The binder covers a patch of DNA polymerase III subunit chi from Chlamydiota, where aromatic and other nonpolar side chains from helices and loops lie among charged ones. All structures here are predicted, and each effect on binding is a computed judgment of the modelled interface, not a measurement.

Target sequence (possibly a single domain): MVLLYPGKRKLISLKNNNKVVFFQIRAIKEKLIKLIQTAIYHFEKKENLLIYVQDDAALKFVDELLWKTPKEGFLPHIIADENTSDFIVITKSKNNLNKAKYLFNLSLDLVDFDPSYKVIYDFDDYTTEIKQQKSKKRFEIYRNAGFKIESY

Starting design, a 94-residue minibinder: MSAKEKFIELLGVTPNMTLIQAGLAVGGIEEYKERNGFTYEELKILKELMEERFKNLEKTEPNKEKLEELKRIFYKKMERLLEKQKKKEEEEKQ

In silico complex, binder last:
């Protein structure tokens, strides 16, 4: 029940819903291009980004990628397992270590991510049947949690 | 070969080091340490050498923000590596 005060108009500002950007990929190289582009974008805007990876091999690979591959040189970043204030963080932790509004999910995990993320980046991965089935499961998790899903 | 000569040759920590080359050096420190086994004294020499290179870069580098972020990351890495290596060497003496 909403109470209205006499002589006053209540303004309701509708905030954007939290969303998932779901990139369609058919090769691993496409996934890495999207990671680099997204991380550079957020670094340039001074927006914290958390990059979630599944294991130590992925940690090492993404670390080397961000030091060596960006077109204009390196992208400043750290690997962390505890809270930090850095802009770009690579982690295996499911915790939001740098209070990021943006999460890049590089894992295959079916994780119920914290709803405080403004945008979650993920993949509709067609590189194998198994990965595509996991992408379908993650899509349904996001849909059931109320995220707006934007596919590309 | 001296520690400074090693770092110049293998990590590219040359007197005319660019910001991109500094990024490659900072990003490669852990891998190089694992491969070559830096001592505590060698790590201190690397820290001093990179401090000198950063001072040179501050004079000419237009991307001040990226340089400052790289410096912060370097000093975080060096603090951890120096502490870990000091403990390792003290344990090996016991």
């Amino acid at each position: 029940m909403v109470l209205l005060y006499p002589g006053k108009r209540k303004l309701i500002s509708l905030k954007n819903n939290n969303k998932v950007v779901f990139f369609q990929i058919r090769a691993i190289k496409e996934k890495l291009i999207k990671l680099i582009q997204t991380a550079i974008y957020h670094f340039e805007k001074k927006e914290n980004l958390l990059i979630y990876v599944q294991d130590d091999a992925a940690l090492k690979f993404v670390d080397e990628l961000l030091w060596k591959t960006p077109k204009e040189g390196f992208l400043p970043h750290i690997i962390a397992d505890e809270n930090t204030s850095d802009f770009i963080v690579i982690t295996k932790s499911k915790n939001n270590l740098n209070k990021a509004k943006y999460l890049f999910n590089l894992s295959l995990d079916l994780v119920d991510f914290d709803p405080s993320y403004k945008v979650i980046y993920d993949f509709d991965d067609y590189t194998t049947e198994i990965k595509q089935q996991k992408s379908k499961k993650r899509f349904e998790i996001y849909r059931n949690a109320g995220f707006k899903i934007e596919s590309y | 070969m001296s520690a400074k000569e090693k770092f110049i040759e293998l990590l590219g920590v040359t007197p005319n080091m660019t910001l991109i080359q500094a990024g490659l050096a900072v990003g490669g420190i852990e891998e190089y340490k694992e491969r070559n086994g830096f001592t505590y004294e060698e790590l201190k020499i690397l820290k001093e050498l990179m401090e000198e290179r950063f001072k040179n870069l501050e004079k000419t580098e237009p991307n001040k923000e990226k340089l400052e972020e790289l410096k912060r990351i370097f000093y975080k890495k060096m603090e951890r590596l120096l502490e870990k290596q000091k403990k390792k060497e003290e344990e090996e003496k016991q």

The binder meets this patch with its second and fourth helices.

## Variant 1: I20R, E31K, E69A

Binder Ile20 rests on target Gly73, and Glu31 has no consistent contact. Binder Glu69 lies against target Phe43, Pro76 and Phe87, close to Asp86. Together, the changes are expected to enhance affinity and are carried forward. Arg20 keeps the glycine contact and hydrogen-bonds to the backbone of target Lys71, Lys31 grazes target Glu64, and Ala69 sits on Pro76. The new bond may help, as may relief of repulsion from Asp86.

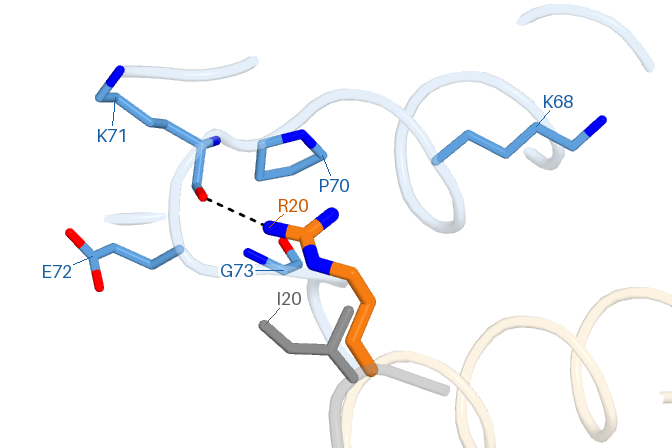
I20R near target Lys71 and Gly73, with the old side chain gray, the new one orange and target residues blue. Here and below, any dashes link polar atoms that lie close in one sampled model; only those that persist from model to model count as bonds in the text.

## Variant 2: R20S, R72K, I73L

Binder Arg20 touches target Lys71 and Gly73, Arg72 forms a salt bridge with target Asp86, and Ile73 nestles against target Trp67, Pro76 and His77. The result is a large predicted loss, with no reliable placement of the binder. Even conservative swaps alter reach and branching, which could matter here, but the cause cannot be isolated.

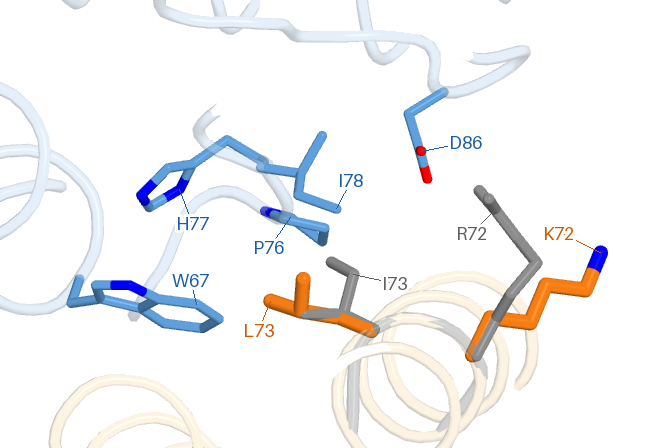
I73L and R72K overlaid on the earlier pose, near target Trp67, Pro76 and Asp86.

## Variant 3: K31E, R72K, I73E

Binder Lys31 only brushes target Glu64, while Arg72 pairs with target Asp86 and Ile73 covers the target's Trp67 patch. This set is expected to reduce affinity sharply, and the docking becomes uncertain. Burying a carboxylate among nonpolar rings is a plausible cause.

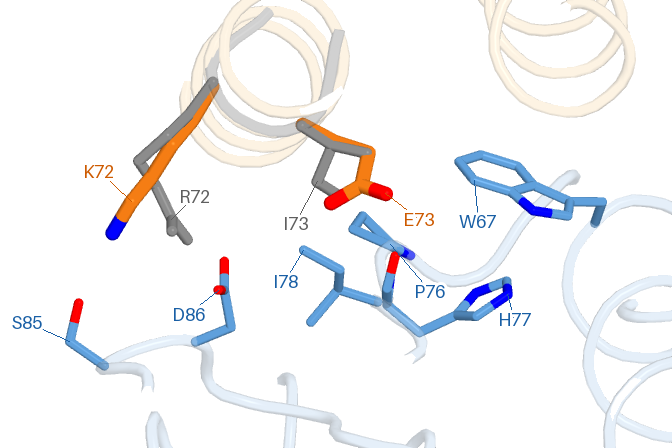
I73E and R72K overlaid on the earlier pose, near target Trp67, His77 and Asp86.

## Variant 4: G27I, I73Y, K76Q

Binder Gly27 skims target Trp67, which Ile73 also contacts. Binder Lys76 hydrogen-bonds to target Thr84 and pairs with Asp86. The combination is expected to hurt badly. No dependable pose emerges, perhaps because larger side chains crowd the tryptophan while glutamine gives up the salt bridge.

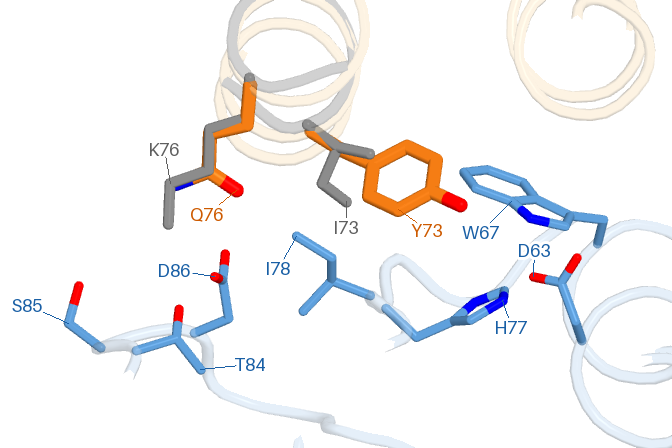
I73Y and K76Q overlaid on the earlier pose, near target Trp67, Thr84 and Asp86.

## Variant 5: L19A, K66I, R72Q

Binder Leu19 leans on target Phe74. Binder Lys66 lies along target Phe74 and Pro76 and hydrogen-bonds to the backbone of Glu72 and Phe74, while binder Arg72 bridges to target Asp86. A large predicted loss follows, and the binder's position is unresolved. The replacements probably sacrifice both nonpolar cover and polar anchoring.

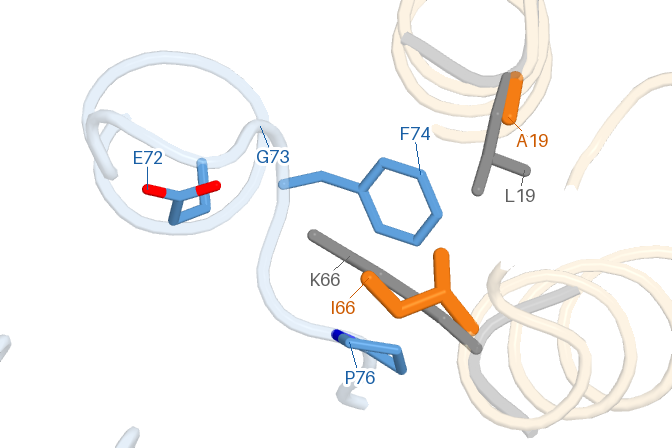
K66I and L19A overlaid on the earlier pose, near target Glu72, Phe74 and Pro76.

## Variant 6: R20K, K33S

Binder Arg20 contacts target Gly73 and the Lys71 backbone, whereas Lys33 has no regular partner. Predicted affinity is essentially unchanged, so the best design so far stands. Lys20 keeps the glycine contact without the hydrogen bond, suggesting that this bond is dispensable. Ser33 stays off the interface.

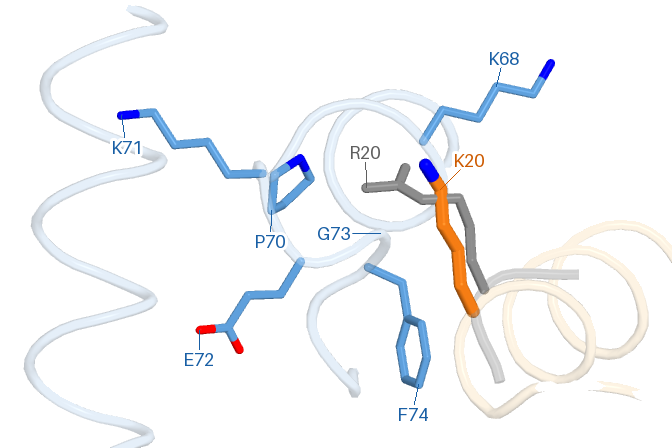
R20K beside target Lys71 and Gly73.

## Variant 7: L24E, L70V

Binder Leu24 lies against target Lys68, and Leu70 against target Trp67 and Phe74. The pair is expected to reduce affinity greatly. Glu24 loses the contact despite its complementary charge, Val70 still reaches both rings, and Arg20 gains a bond to the backbone of target Gly73. Leucine may suit the lysine's hydrocarbon stem better, and the shorter valine may fit more loosely.

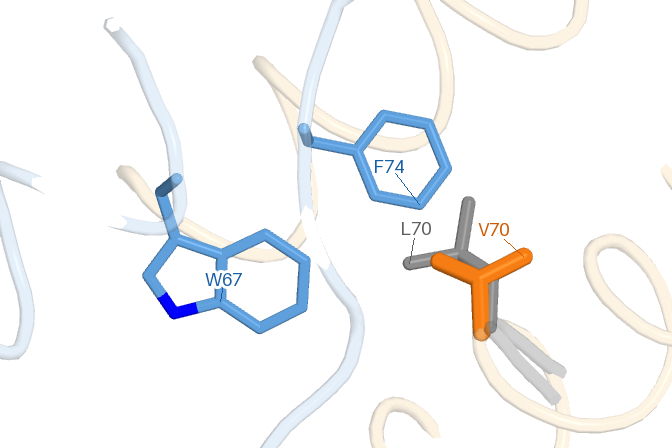
L70V beside target Trp67 and Phe74.

## Variant 8: A69Y, I73T

Binder Ala69 touches target Pro76, as does Ile73, which also meets target Trp67 and His77. Here the predicted loss is large. Tyr69 extends to target Phe43 and Phe87, and binder Arg20 and Arg72 add hydrogen bonds, but Thr73 retains only Trp67. The smaller, more polar threonine may leave the patch underfilled, though tyrosine's bulk could also contribute.

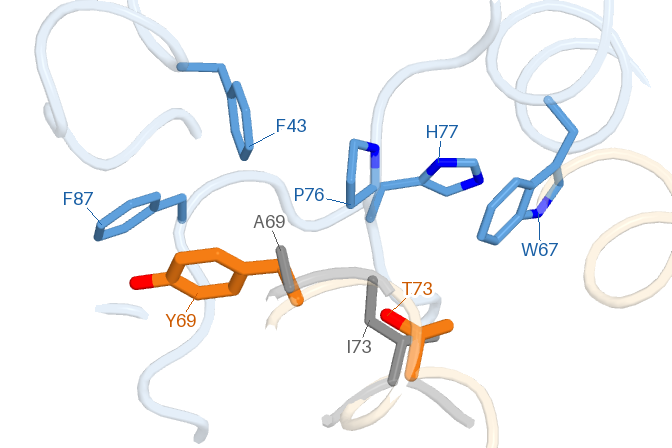
I73T and A69Y near target Phe43, Trp67, Pro76 and Phe87.

## Variant 9: I45V, E65V

Binder Ile45 is away from the interface, and Glu65 forms a salt bridge with target Lys46. These changes are expected to help, and both are kept. Val45 remains out of contact, while Val65 settles against target Lys46 and Phe87. Binder Lys66 also gains target Phe43, and Arg72 a hydrogen bond to target Ser85. Nonpolar contact seems worth more here than the salt bridge, although Val45 could act indirectly.

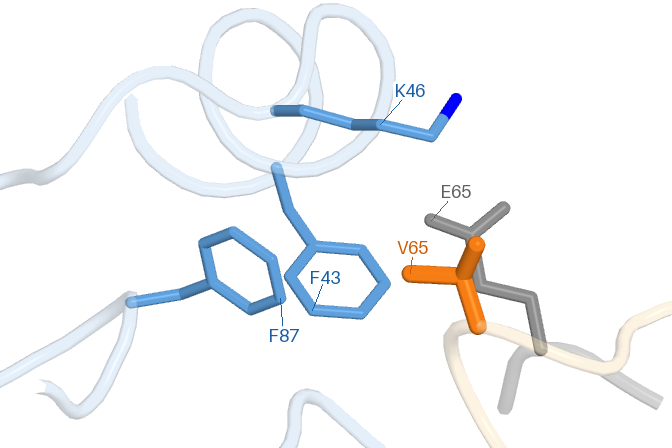
E65V among target Phe43, Lys46 and Phe87.

## Variant 10: K31R, I73E, K77Q

Binder Lys31 sits near the like-charged target Lys68, Ile73 occupies its usual patch, and Lys77 just reaches target Trp67. The variant is expected to hurt severely and yields no trustworthy pose. Glutamate at binder position 73 recurs with different companions, strengthening the suspicion that charge is unwelcome there.

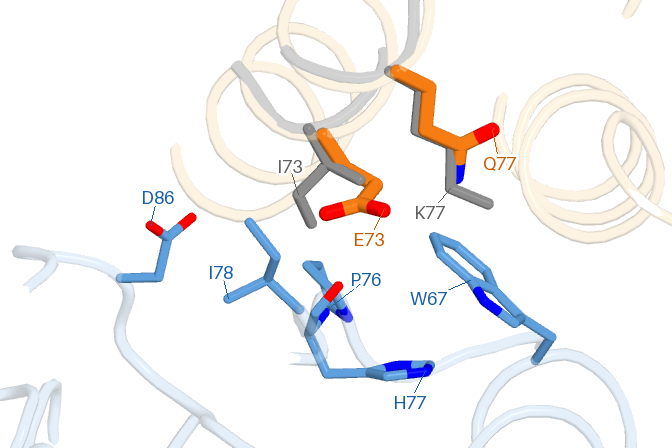
I73E and K77Q overlaid on the earlier pose, near target Trp67, Pro76 and His77.

## Variant 11: K66I, R72A, K77R

Binder Lys66 contacts target Phe43, Phe74 and Pro76 and bonds to the loop backbone. Binder Arg72 engages target Ser85 and Asp86, and Lys77 grazes target Trp67. This is a predicted loss. Ile66 preserves the nonpolar contacts but not the hydrogen bonds, Ala72 loses its partners, and Arg77 behaves much like lysine. Binder Arg20 also shifts, and Val65 leaves target Lys46. The missing polar links are the likeliest explanation.

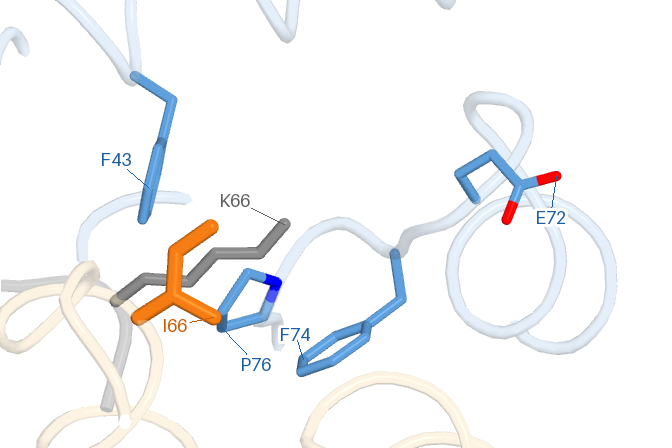
K66I near target Phe43, Glu72, Phe74 and Pro76.

## Variant 12: T18P, N63D, R80P

Binder Thr18 and Asn63 are in loops and Arg80 is in the fourth helix, all without lasting contact with the target. The changes bring a predicted gain and join the best design so far. The replacements also stay clear of the target, and Arg20 loses its bond to target Lys71. Contacts do not explain the gain, which might reflect the binder's own conformation.

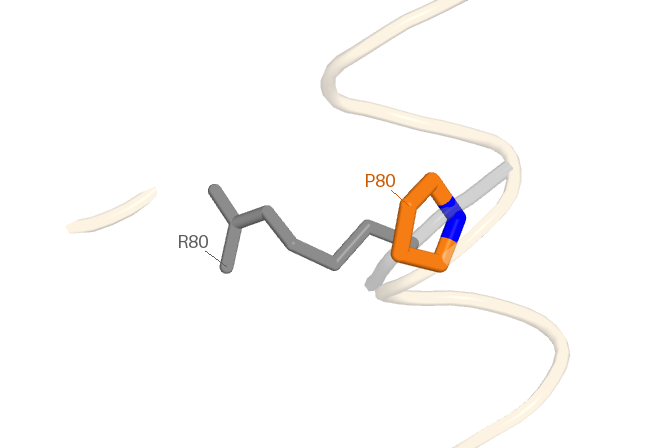
R80P, with no target residue close enough to draw.

## Variant 13: E30N, I73V, M78I

Binder Glu30 and Met78 lack stable target contacts, while Ile73 meets target Trp67, Pro76 and His77. The set is expected to reduce affinity. Val73 keeps the same partners, Asn30 and Ile78 find none, and binder Ala69 gains target Phe43. Valine may fill the space less well, but the contacts do not establish this.

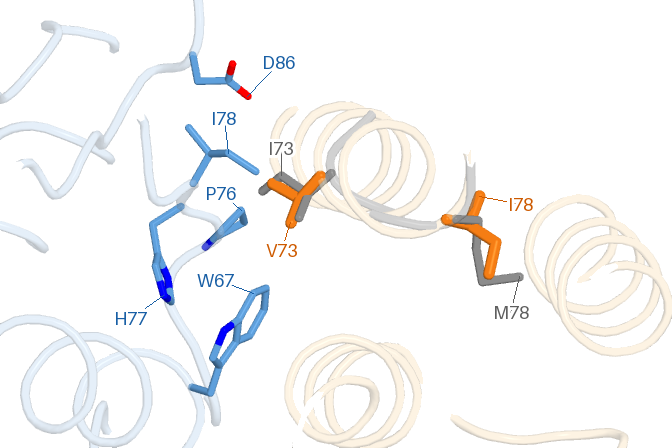
I73V and M78I, with target Trp67, Pro76 and His77.

## Variant 14: L19D, G23A, K76D

Binder Leu19 rests on target Phe74, and Gly23 lightly touches that ring and Trp67. Binder Lys76 contacts target Ile78, Thr84 and Asp86. The predicted loss is large, with no convincing docked arrangement. One new aspartate would face an aromatic ring and the other a like charge, both probably unfavorable.

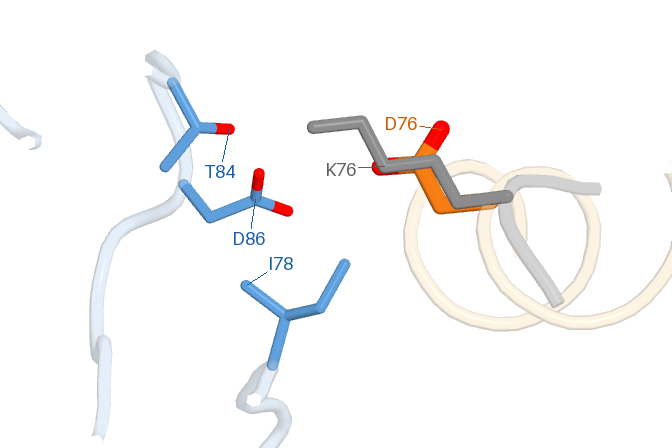
K76D overlaid on the earlier pose, near target Ile78, Thr84 and Asp86.

## Variant 15: G23A, A69V, K76F

Binder Gly23 skims target Trp67 and Phe74, Ala69 touches target Pro76 and Phe87, and Lys76 spans target Ile78, Thr84 and Asp86. These changes are expected to hurt greatly. Ala23 meets the rings more fully, Val69 keeps its partners, and binder Arg20 and Ile73 add contacts. However, Phe76 retains only target Ile78, and Arg72 loses target Ser85. Lost polar bonds probably outweigh the added packing, though crowding is also possible.

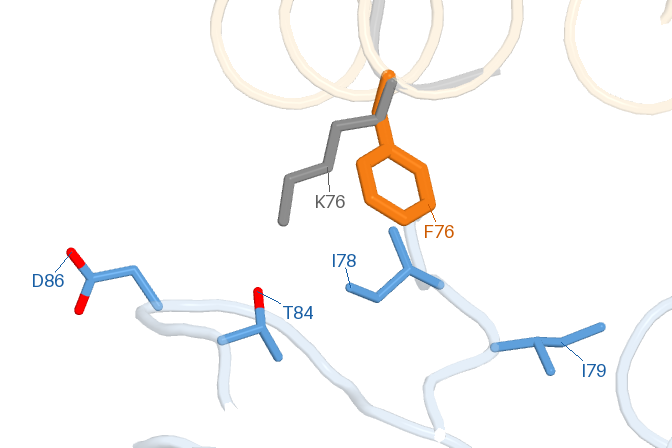
K76F near target Ile78, Thr84 and Asp86.

## The resulting design

Variant 12 is the best overall, with a confidently modelled interface and a large predicted gain over the start. It carries T18P, I20R, E31K, I45V, N63D, E65V, E69A and R80P. In this model, binder Arg20 bonds to the backbone of target Lys68, and Lys31 forms a salt bridge with target Glu64.

Final sequence: MSAKEKFIELLGVTPNMPLRQAGLAVGGIEKYKERNGFTYEELKVLKELMEERFKNLEKTEPDKVKLEALKRIFYKKMEPLLEKQKKKEEEEKQ

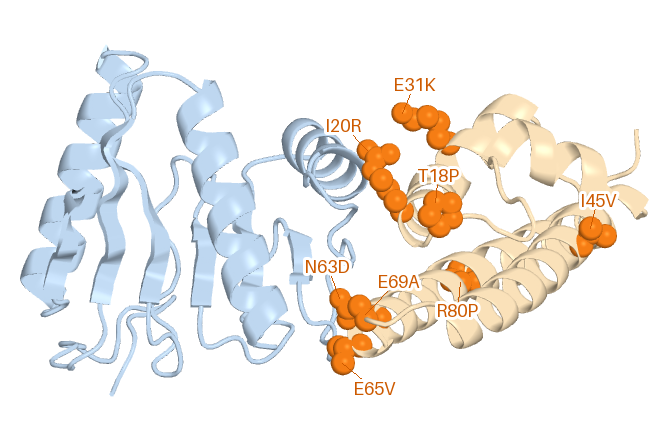
The final complex, with the target pale blue, the binder pale orange and changed side chains as orange spheres.

## What this target wants

The predictions favor a closely fitted nonpolar center: binder Leu19, Leu70 and Ile73 over target Trp67, Phe74 and Pro76, with Leu24 against target Lys68. Beside target Phe87, they favor small nonpolar side chains, as in binder Val65 and Ala69.

Long, positive side chains suit the rim. Binder Lys66 bonds to the target's loop backbone, while Arg72 and Lys76 engage target Thr84, Ser85 and Asp86. Binder position 20 appears to accept arginine or lysine.

Since the changes came in groups, individual preferences remain inferences. The predictions argue against acidic residues facing the aromatic patch or target Asp86, against replacing binder Ile73 even conservatively, and against trading the basic anchors for extra nonpolar contact.